Interviewer: The target is a GNAT family N-acetyltransferase from Actinomycetes: MTMPTRVRRAEVSDLPFILRQEREYMETIEPHALLGWLTVLDQNLELWIDCLPHTFVCPDADGRPLGYVMGSLDGDKATLVSISVLAGRRRRGLGRLLLEAFEQDAGSSGARVLEIAVYPGNQAHLLYRAAGYEATGQDGEFVLFSKTLGAATGGNRAVLR

The starting design is an 81-residue minibinder: MDDDDAVFEEALALLAGRGHPLSPAERELARELRRARRERGPGFPEYVRELIDEFRADYIRTGDDDVLRLIILLRLILRRI

Folding the sequences together gives this model.
Amino acid sequence: MTMPTRVRRAEVSDLPFILRQEREYMETIEPHALLGWLTVLDQNLELWIDCLPHTFVCPDADGRPLGYVMGSLDGDKATLVSISVLAGRRRRGLGRLLLEAFEQDAGSSGARVLEIAVYPGNQAHLLYRAAGYEATGQDGEFVLFSKTLGAATGGNRAVLR
Amino acid sequence: MDDDDAVFEEALALLAGRGHPLSPAERELARELRRARRERGPGFPEYVRELIDEFRADYIRTGDDDVLRLIILLRLILRRI
């Protein structure tokens, strides 16, 4: 097939799929944090509804989601809130495809810095390093990764130093 | 259609979205909410929050996506009122 796999923007109706993946992640990778995560469910749902404009789904041929990426934008900083690919559907290209959708959307929305907090038991750090992210610190148990996006050379040049 | 009723139709449309037809429970909840808004007036937002609390407890216990969809419906309505 010569046409590449595409992503689509998430809709409200995708939230149950996304939340199921988040819950499964908490149950299997961060079980110590599950109860805390459940106690702030309402706050997370509000955040995720607000994040939908920066959230993308990778569908199968029938339109069913195989994975998602959820971003959040605050000024010139974009945060990768969550990314997941269904177990058994983890072809190496899907994670990269979703990360690229987050990056392209973030850049188009004015972001200059991309940030990710990665739990050490999560193998996704391999994906981020391959995509040019660098470890920049630690926040509790999480390793912080960031990547600076290039600025347009014809854009705003700082007049002040 | 009443301007107050538009919020329920819009929330239901968002929830139905891509390939997720509305369940009987979702349709019934929306009908109950329309009635409750007329009956409770200014007390309606607190009624919605009470329902969210009850369904959240159920979702925490069960992990049931059908319950989660009811919570999402309630959140969408609460955000618009």
């Amino acid at each position: 097939m010569t046409m590449p796999t595409r992503v689509r923007r998430a809709e409200v109706s995708d939230l149950p799929f996304i939340l199921r993946q988040e819950r499964e992640y908490m149950e299997t990778i961060e079980p110590h944090a599950l109860l805390g995560w459940l106690t702030v469910l309402d706050q997370n749902l509000e955040l995720w509804i607000d994040c939908l404009p920066h959230t993308f789904v990778c569908p199968d041929a029938d339109g069913r989601p195989l994975g998602y990426v959820m971003g959040s934008l605050d000024g010139d900083k974009a945060t990768l809130v969550s990314i997941s690919v269904l177990a058994g559907r983890r072809r190496r290209g899907l994670g990269r495809l979703l990360l690229e959708a987050f990056e392209q959307d973030a850049g188009s929305s004015g972001a200059r810095v991309l940030e990710i907090a990665v739990y050490p038991g999560n193998q996704a750090h391999l994906l981020y390093r391959a995509a040019g992210y660098e470890a920049t610190g630690q926040d509790g148990e999480f390793v912080l990764f960031s990547k600076t996006l290039g600025a347009a050379t014809g854009g705003n040049r700082a007049v002040l130093r | 259609m009443d301007d107050d009723d538009a919020v329920f139709e819009e929330a239901l449309a968002l929830l139905a979205g891509r390939g997720h037809p509305l369940s009987p429970a979702e349709r019934e909840l929306a009908r109950e909410l329309r009635r409750a808004r007329r009956e409770r007036g200014p007390g309606f937002p607190e009624y919605v929050r009470e329902l969210i609390d009850e369904f959240r407890a159920d979702y925490i216990r069960t992990g049931d996506d059908d319950v989660l969809r009811l919570i999402i419906l309630l959140r969408l309505i609460l955000r618009r009122i």

How does it sit?

Designer: Every structure and outcome here is computed, not measured. The binder lays helices 3 and 4 across a largely helical patch. Its Tyr59, Leu68 and Ile72 cover the target's Leu15, Pro16, Leu19, Leu41 and Leu45, while its Leu14 and Leu76 meet target Val12. Around them, binder Arg18, Arg56, Asp65, Arg75 and Arg79 form salt bridges. This is the incumbent, the best design so far, on which each step builds until something beats it.

Interviewer: What happens to affinity when L76A is introduced?

Designer: Predicted affinity falls sharply. Binder Leu76, on helix 4, rests against target Val12, and with alanine there is no reliable docked arrangement. The short side chain probably leaves a hydrophobic gap.

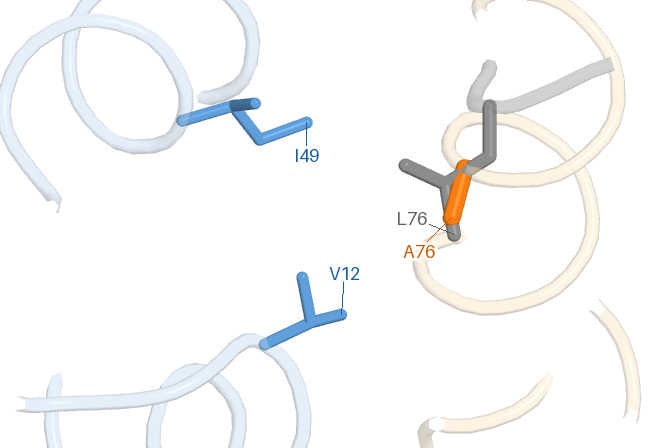
L76A near target Val12 and Ile49, with the old side chain gray, the new one orange and target residues blue. Each close-up shows one of several predicted models, with close polar atoms joined by dashes; the description keeps to bonds found in a majority of the models.

Interviewer: Does R18E/Y59A/R75V push affinity up or down?

Designer: Down, in the prediction. The binder's loop residue 18 loses its salt bridge to target Glu11, and Ala59 gives up tyrosine's packing on target Leu19 and Leu41. Binder Val75 lies against target Asp42, Leu45 and Glu46 but cannot pair with Glu46 as arginine does. Any of these losses could matter.

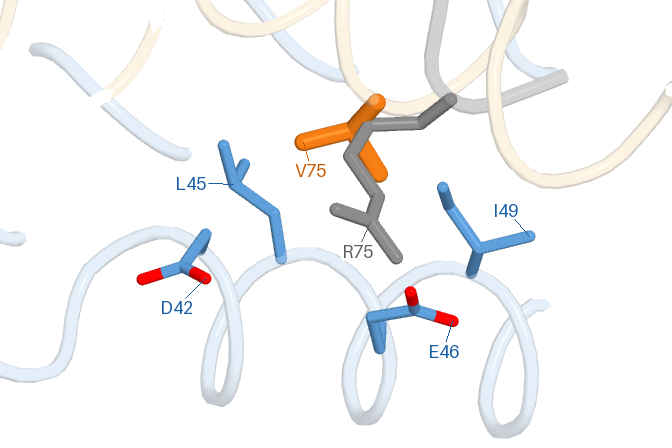
R75V beside target Asp42, Leu45, Glu46 and Ile49.

Interviewer: How would A16L change the interaction?

Designer: It would be expected to weaken it greatly. Binder Ala16, on helix 1, only grazes target Ser13, and leucine finds no stable partner. The contacts don't explain so large a drop.

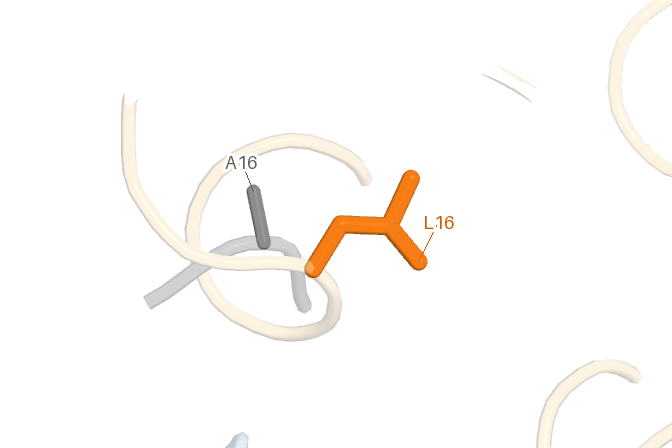
A16L, with no target residue near enough to draw.

Interviewer: After R18Y/I52R/I71V, does binding go down?

Designer: Yes, predicted binding goes down. Binder Arg52, on helix 3, gains a salt bridge to target Asp42, but Tyr18 loses the one to target Glu11. Binder Val71, like isoleucine, hardly reaches target Leu45. An extra charge pair does not guarantee a net gain.

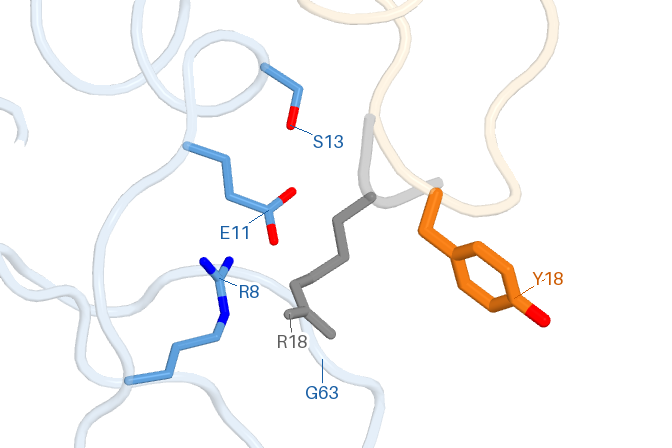
R18Y near target Arg8, Glu11 and Ser13.

Interviewer: What does I72L/L76M/R79K do to affinity?

Designer: Computed affinity drops steeply. On helix 4, Leu72 keeps target Leu15 and Pro16 and adds Ile49, while Met76 still meets target Val12. Binder Lys79, however, holds only the bridge to target Asp50, losing Glu46 and Ile49. Arginine's broader charged tip may be needed to span both acids, though its share of the drop is unknown.

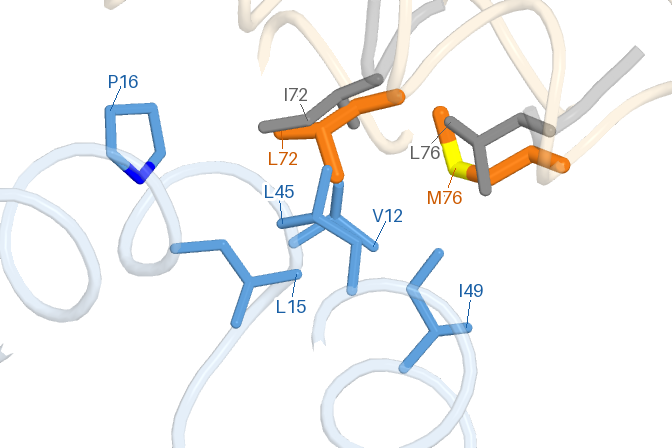
I72L/L76M among target Val12, Leu15, Pro16, Leu45 and Ile49.

Interviewer: Which way does A16H/G17R/R18E move affinity?

Designer: Downward, as modelled. Binder His16 and Glu18 have no lasting target contact. Binder Arg17 takes over the bridge to target Glu11 but sits near the like charge of target Arg8. That repulsion, or losing glycine's flexibility in the loop, may contribute.

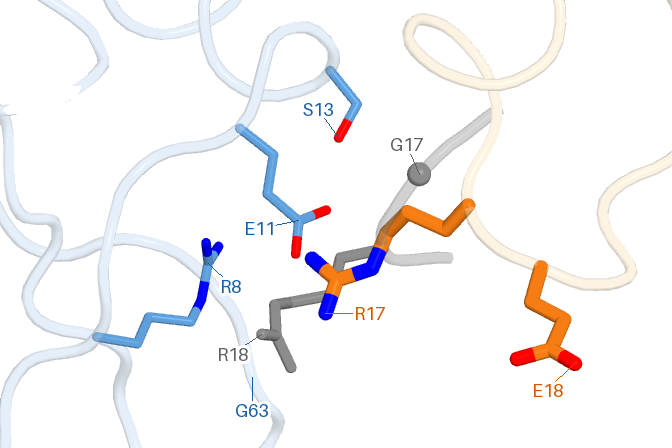
G17R/R18E near target Arg8, Glu11 and Ser13.

Interviewer: How would I60F alter the interaction?

Designer: It likely wouldn't, by the prediction. Both side chains on helix 3 lean on target Leu38. A backbone hydrogen bond to target Arg23 disappears, and the larger ring brings no evident benefit. The incumbent stays.

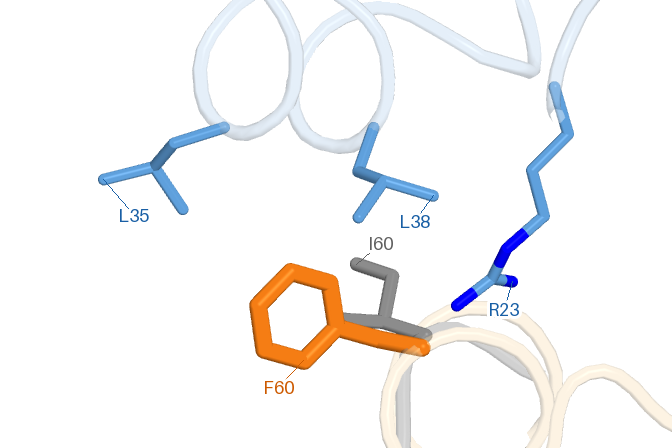
I60F beside target Arg23, Leu35 and Leu38.

Interviewer: Does binding drop after L15F?

Designer: Yes, it is predicted to drop. Binder Leu15, on helix 1, skims target Val12 and Ser13, and phenylalanine skims only Val12. Such faint contacts offer little explanation.

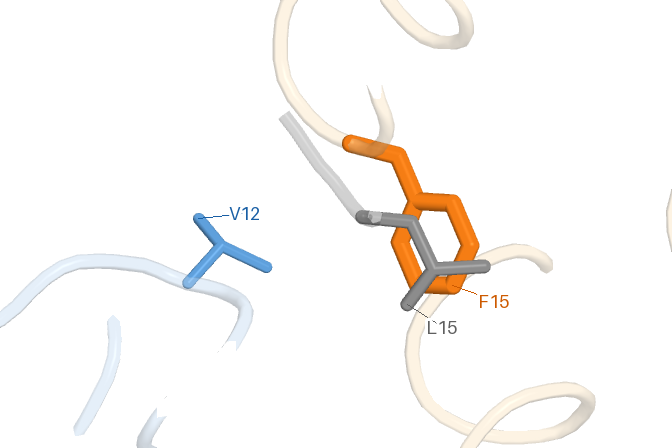
L15F near target Val12.

Interviewer: What happens to affinity with L68E/R69Y/R79E?

Designer: Modelled affinity plunges, and no dependable complex emerges. Binder Leu68 normally sits on target Pro16, Leu19 and Leu45, a poor home for a charge, and binder Arg69 rests on that same proline. Glu79 would face the target's acidic Glu46 and Asp50. Both new glutamates are plausible causes.

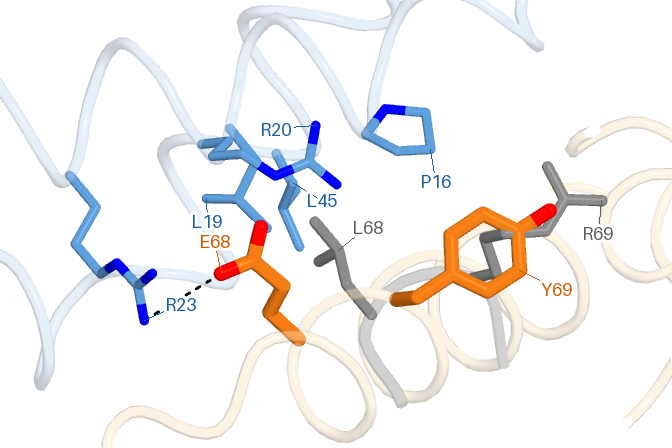
L68E/R69Y near target Pro16, Leu19, Arg20 and Leu45.

Interviewer: Is it up or down for L14T/R56Y/L68R?

Designer: Far down in the prediction, with no convincing placement. Binder Thr14 offers target Val12 less hydrophobic surface, Tyr56 cannot form arginine's salt bridge to target Asp42, and Arg68 brings charge to the nonpolar center. Their effects cannot be separated.

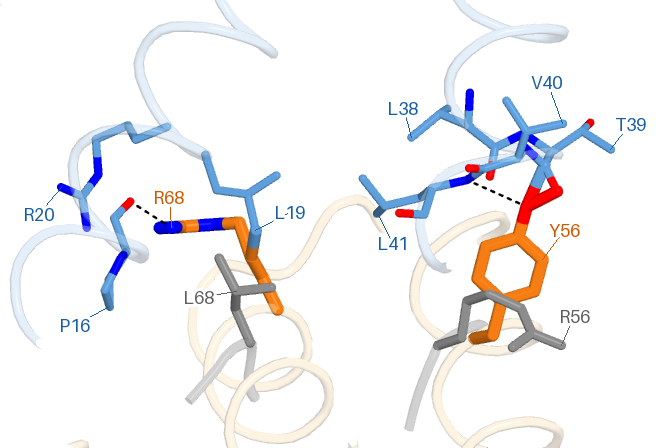
R56Y/L68R near target Pro16, Leu19, Thr39 and Leu41.

Interviewer: How would L15R/R18L/R79F affect the interaction?

Designer: It should weaken it severely, and the model cannot settle on a binding position. Binder residue 15 has little contact to lose, but replacing Arg18 and Arg79 removes the partners of target Glu11, Glu46 and Asp50. Hydrophobic side chains probably suit those acids poorly.

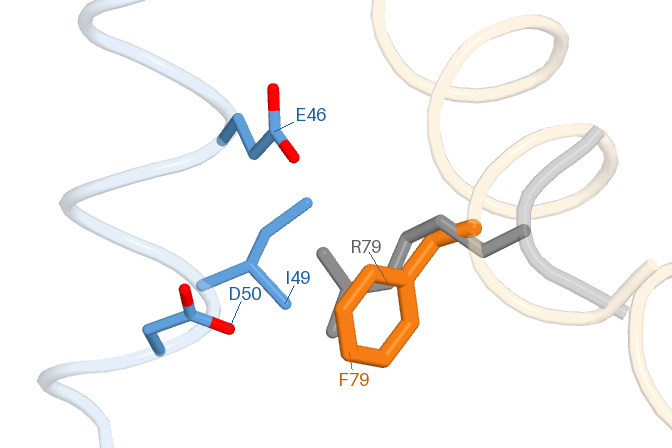
R79F beside target Glu46, Ile49 and Asp50.

Interviewer: With L15T/Y59M/D65H, does binding decline?

Designer: Yes, heavily in the computation, leaving no trustworthy docking. Besides the peripheral change at 15, the binder loses the ring that covers target Leu19 and Leu41, and the acid on helix 4 that pairs with target Arg20. Mostly neutral histidine is an unlikely substitute for that acid.

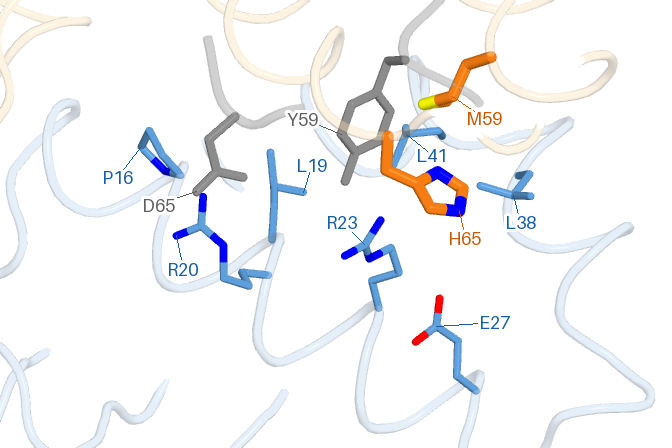
Y59M/D65H near target Leu19, Arg20, Arg23 and Leu41.

Interviewer: What becomes of affinity with G17Q/R18S/Y59W?

Designer: Predicted affinity holds about steady. Binder Gln17 hydrogen-bonds to the backbone of target Val12, and Ser18 trades the salt bridge to target Glu11 for a hydrogen bond. Binder Trp59 leaves target Leu19 but lies against Arg23, Trp37, Leu38 and Leu41. Gains and losses may cancel, and the starting design remains the incumbent.

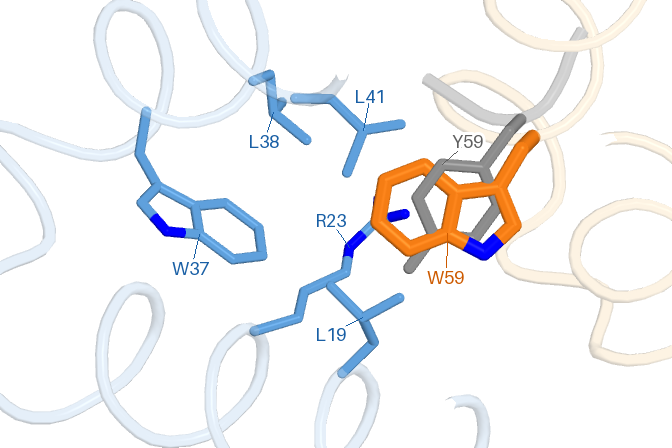
Y59W among target Leu19, Arg23, Trp37, Leu38 and Leu41.

Interviewer: Does L68F send affinity up or down?

Designer: Up, according to the model. Binder Phe68 keeps target Pro16, Leu19 and Leu45 and also reaches Leu15, while binder Ile72 and Arg75 now meet target Leu45. The ring seems to fill this hydrophobic patch more completely. This becomes the incumbent.

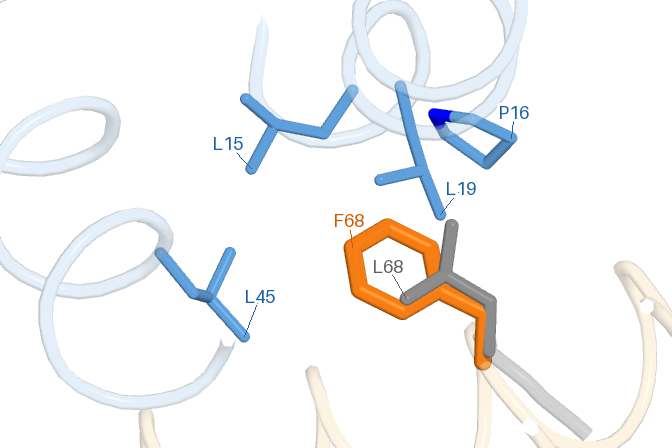
L68F among target Leu15, Pro16, Leu19 and Leu45.

Interviewer: How would Y59N/F68M/I71L change the interaction?

Designer: It is predicted to weaken it considerably. Binder Met68 retains only target Leu19, and Asn59 scarcely reaches target Arg23 and Leu41. Binder Leu71 does engage target Leu45, but that apparently cannot offset losing two aromatic rings.

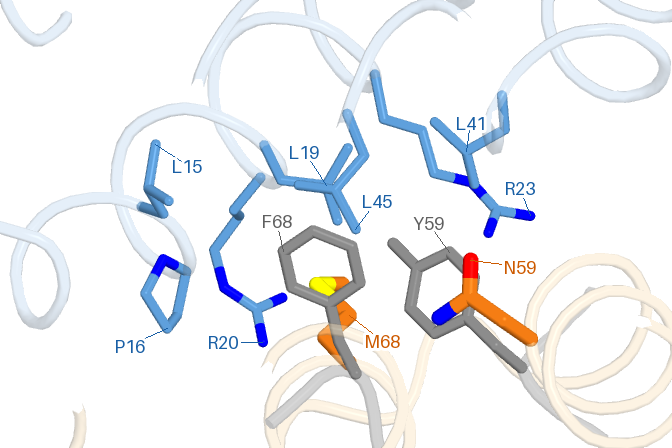
Y59N/F68M near target Leu15, Pro16, Leu19, Arg23, Leu41 and Leu45.

Interviewer: After L14I/Y59L/R79K, is binding lower?

Designer: Yes, predicted binding is much lower. Binder Ile14 still meets target Val12, but Leu59 keeps only target Leu19, losing Leu41 and the hydrogen bond to Arg23. Binder Lys79 again bridges only to target Asp50. Similar-looking side chains can cover much less of the target.

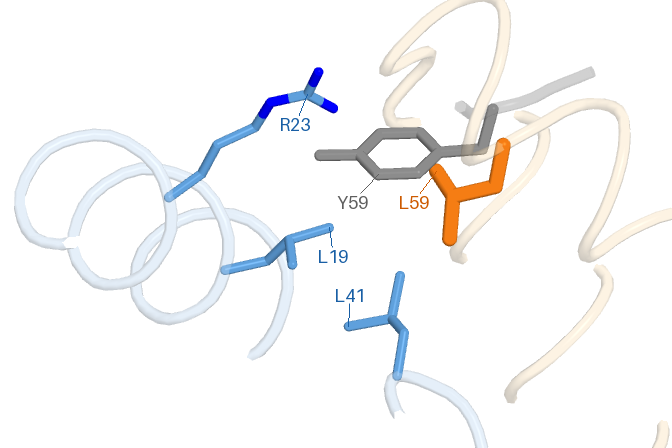
Y59L beside target Leu19, Arg23 and Leu41.

Interviewer: What happens to affinity when D3P/P42A/D65E goes in?

Designer: Computed affinity rises. Binder Glu65 keeps the salt bridge to target Arg20 and now packs against it, giving up a contact with target Pro16. The longer acid may fit better, but binder positions 3, in helix 1, and 42, in a loop, could act indirectly despite lacking steady target contacts. All three replacements join the incumbent.

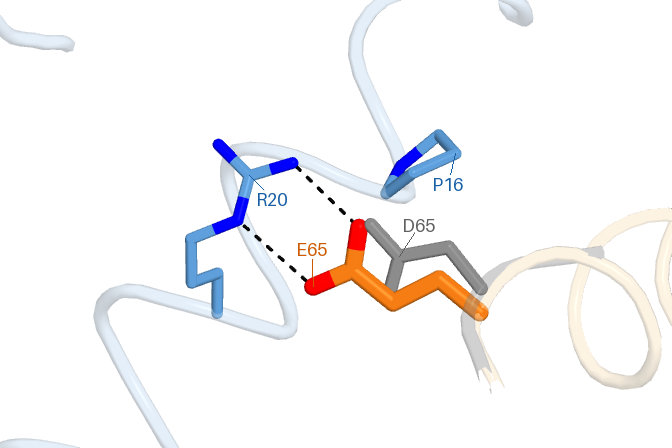
D65E beside target Pro16 and Arg20.

Interviewer: Does A16E/D58E/I71M push affinity up or down?

Designer: Up, as predicted by the model. Binder Met71 settles on target Leu41 and Asp42, where isoleucine only brushes Asp42 and Leu45, and binder Phe68 gains target Trp48. Binder Glu16 just grazes target Ser13, and Glu58 has no steady contact. Methionine's reach is a plausible reason, though it isn't tested alone. All three are kept.

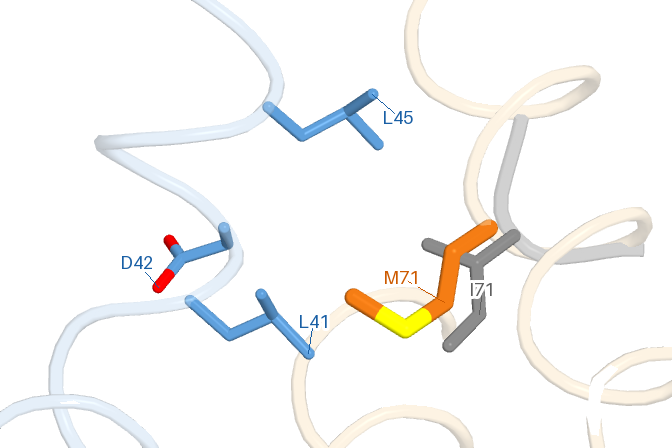
I71M beside target Leu41, Asp42 and Leu45.

Interviewer: Which design is best overall?

Designer: This incumbent, carrying D3P/A16E/P42A/D58E/D65E/L68F/I71M. It has a confidently modelled interface and is predicted to bind far better than the start.

Its sequence is: MDPDDAVFEEALALLEGRGHPLSPAERELARELRRARRERGAGFPEYVRELIDEFRAEYIRTGDEDVFRLMILLRLILRRI

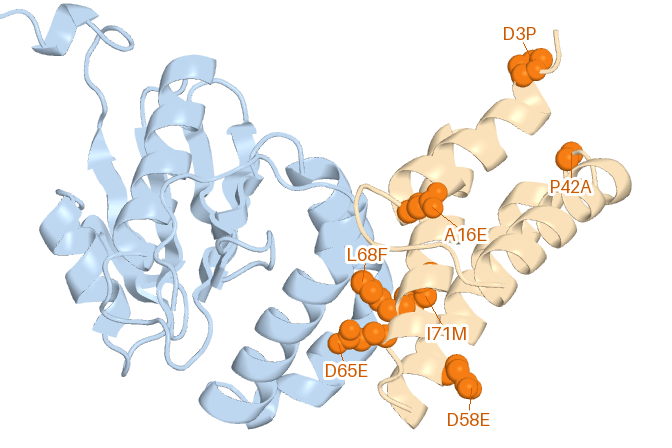
The final complex, with the target pale blue, the binder pale orange and side chains that differ from the start as orange spheres.

Interviewer: What does this target want from a binder?

Designer: The predictions favor a well-filled hydrophobic center. Phenylalanine at binder position 68 covers target Leu15, Pro16, Leu19, Leu41, Leu45 and Trp48, flanked by Ile72 and Met71. They also favor a large aromatic at binder 59 and leucine at 76, against target Val12. The single replacements at 68 and 76 give the clearest evidence among these.

Around that center they favor complementary charges: binder Arg56 and Arg75 toward target Asp42, Arg75 and Arg79 toward target Glu46, Arg79 also toward target Asp50, and an acid at binder 65 toward target Arg20.

They disfavor shrinking binder 76 and putting leucine at 16 or phenylalanine at 15. On the weaker evidence of combined replacements, they also argue against charge at 68, nonaromatic residues at 59 and replacing Arg79, even with lysine.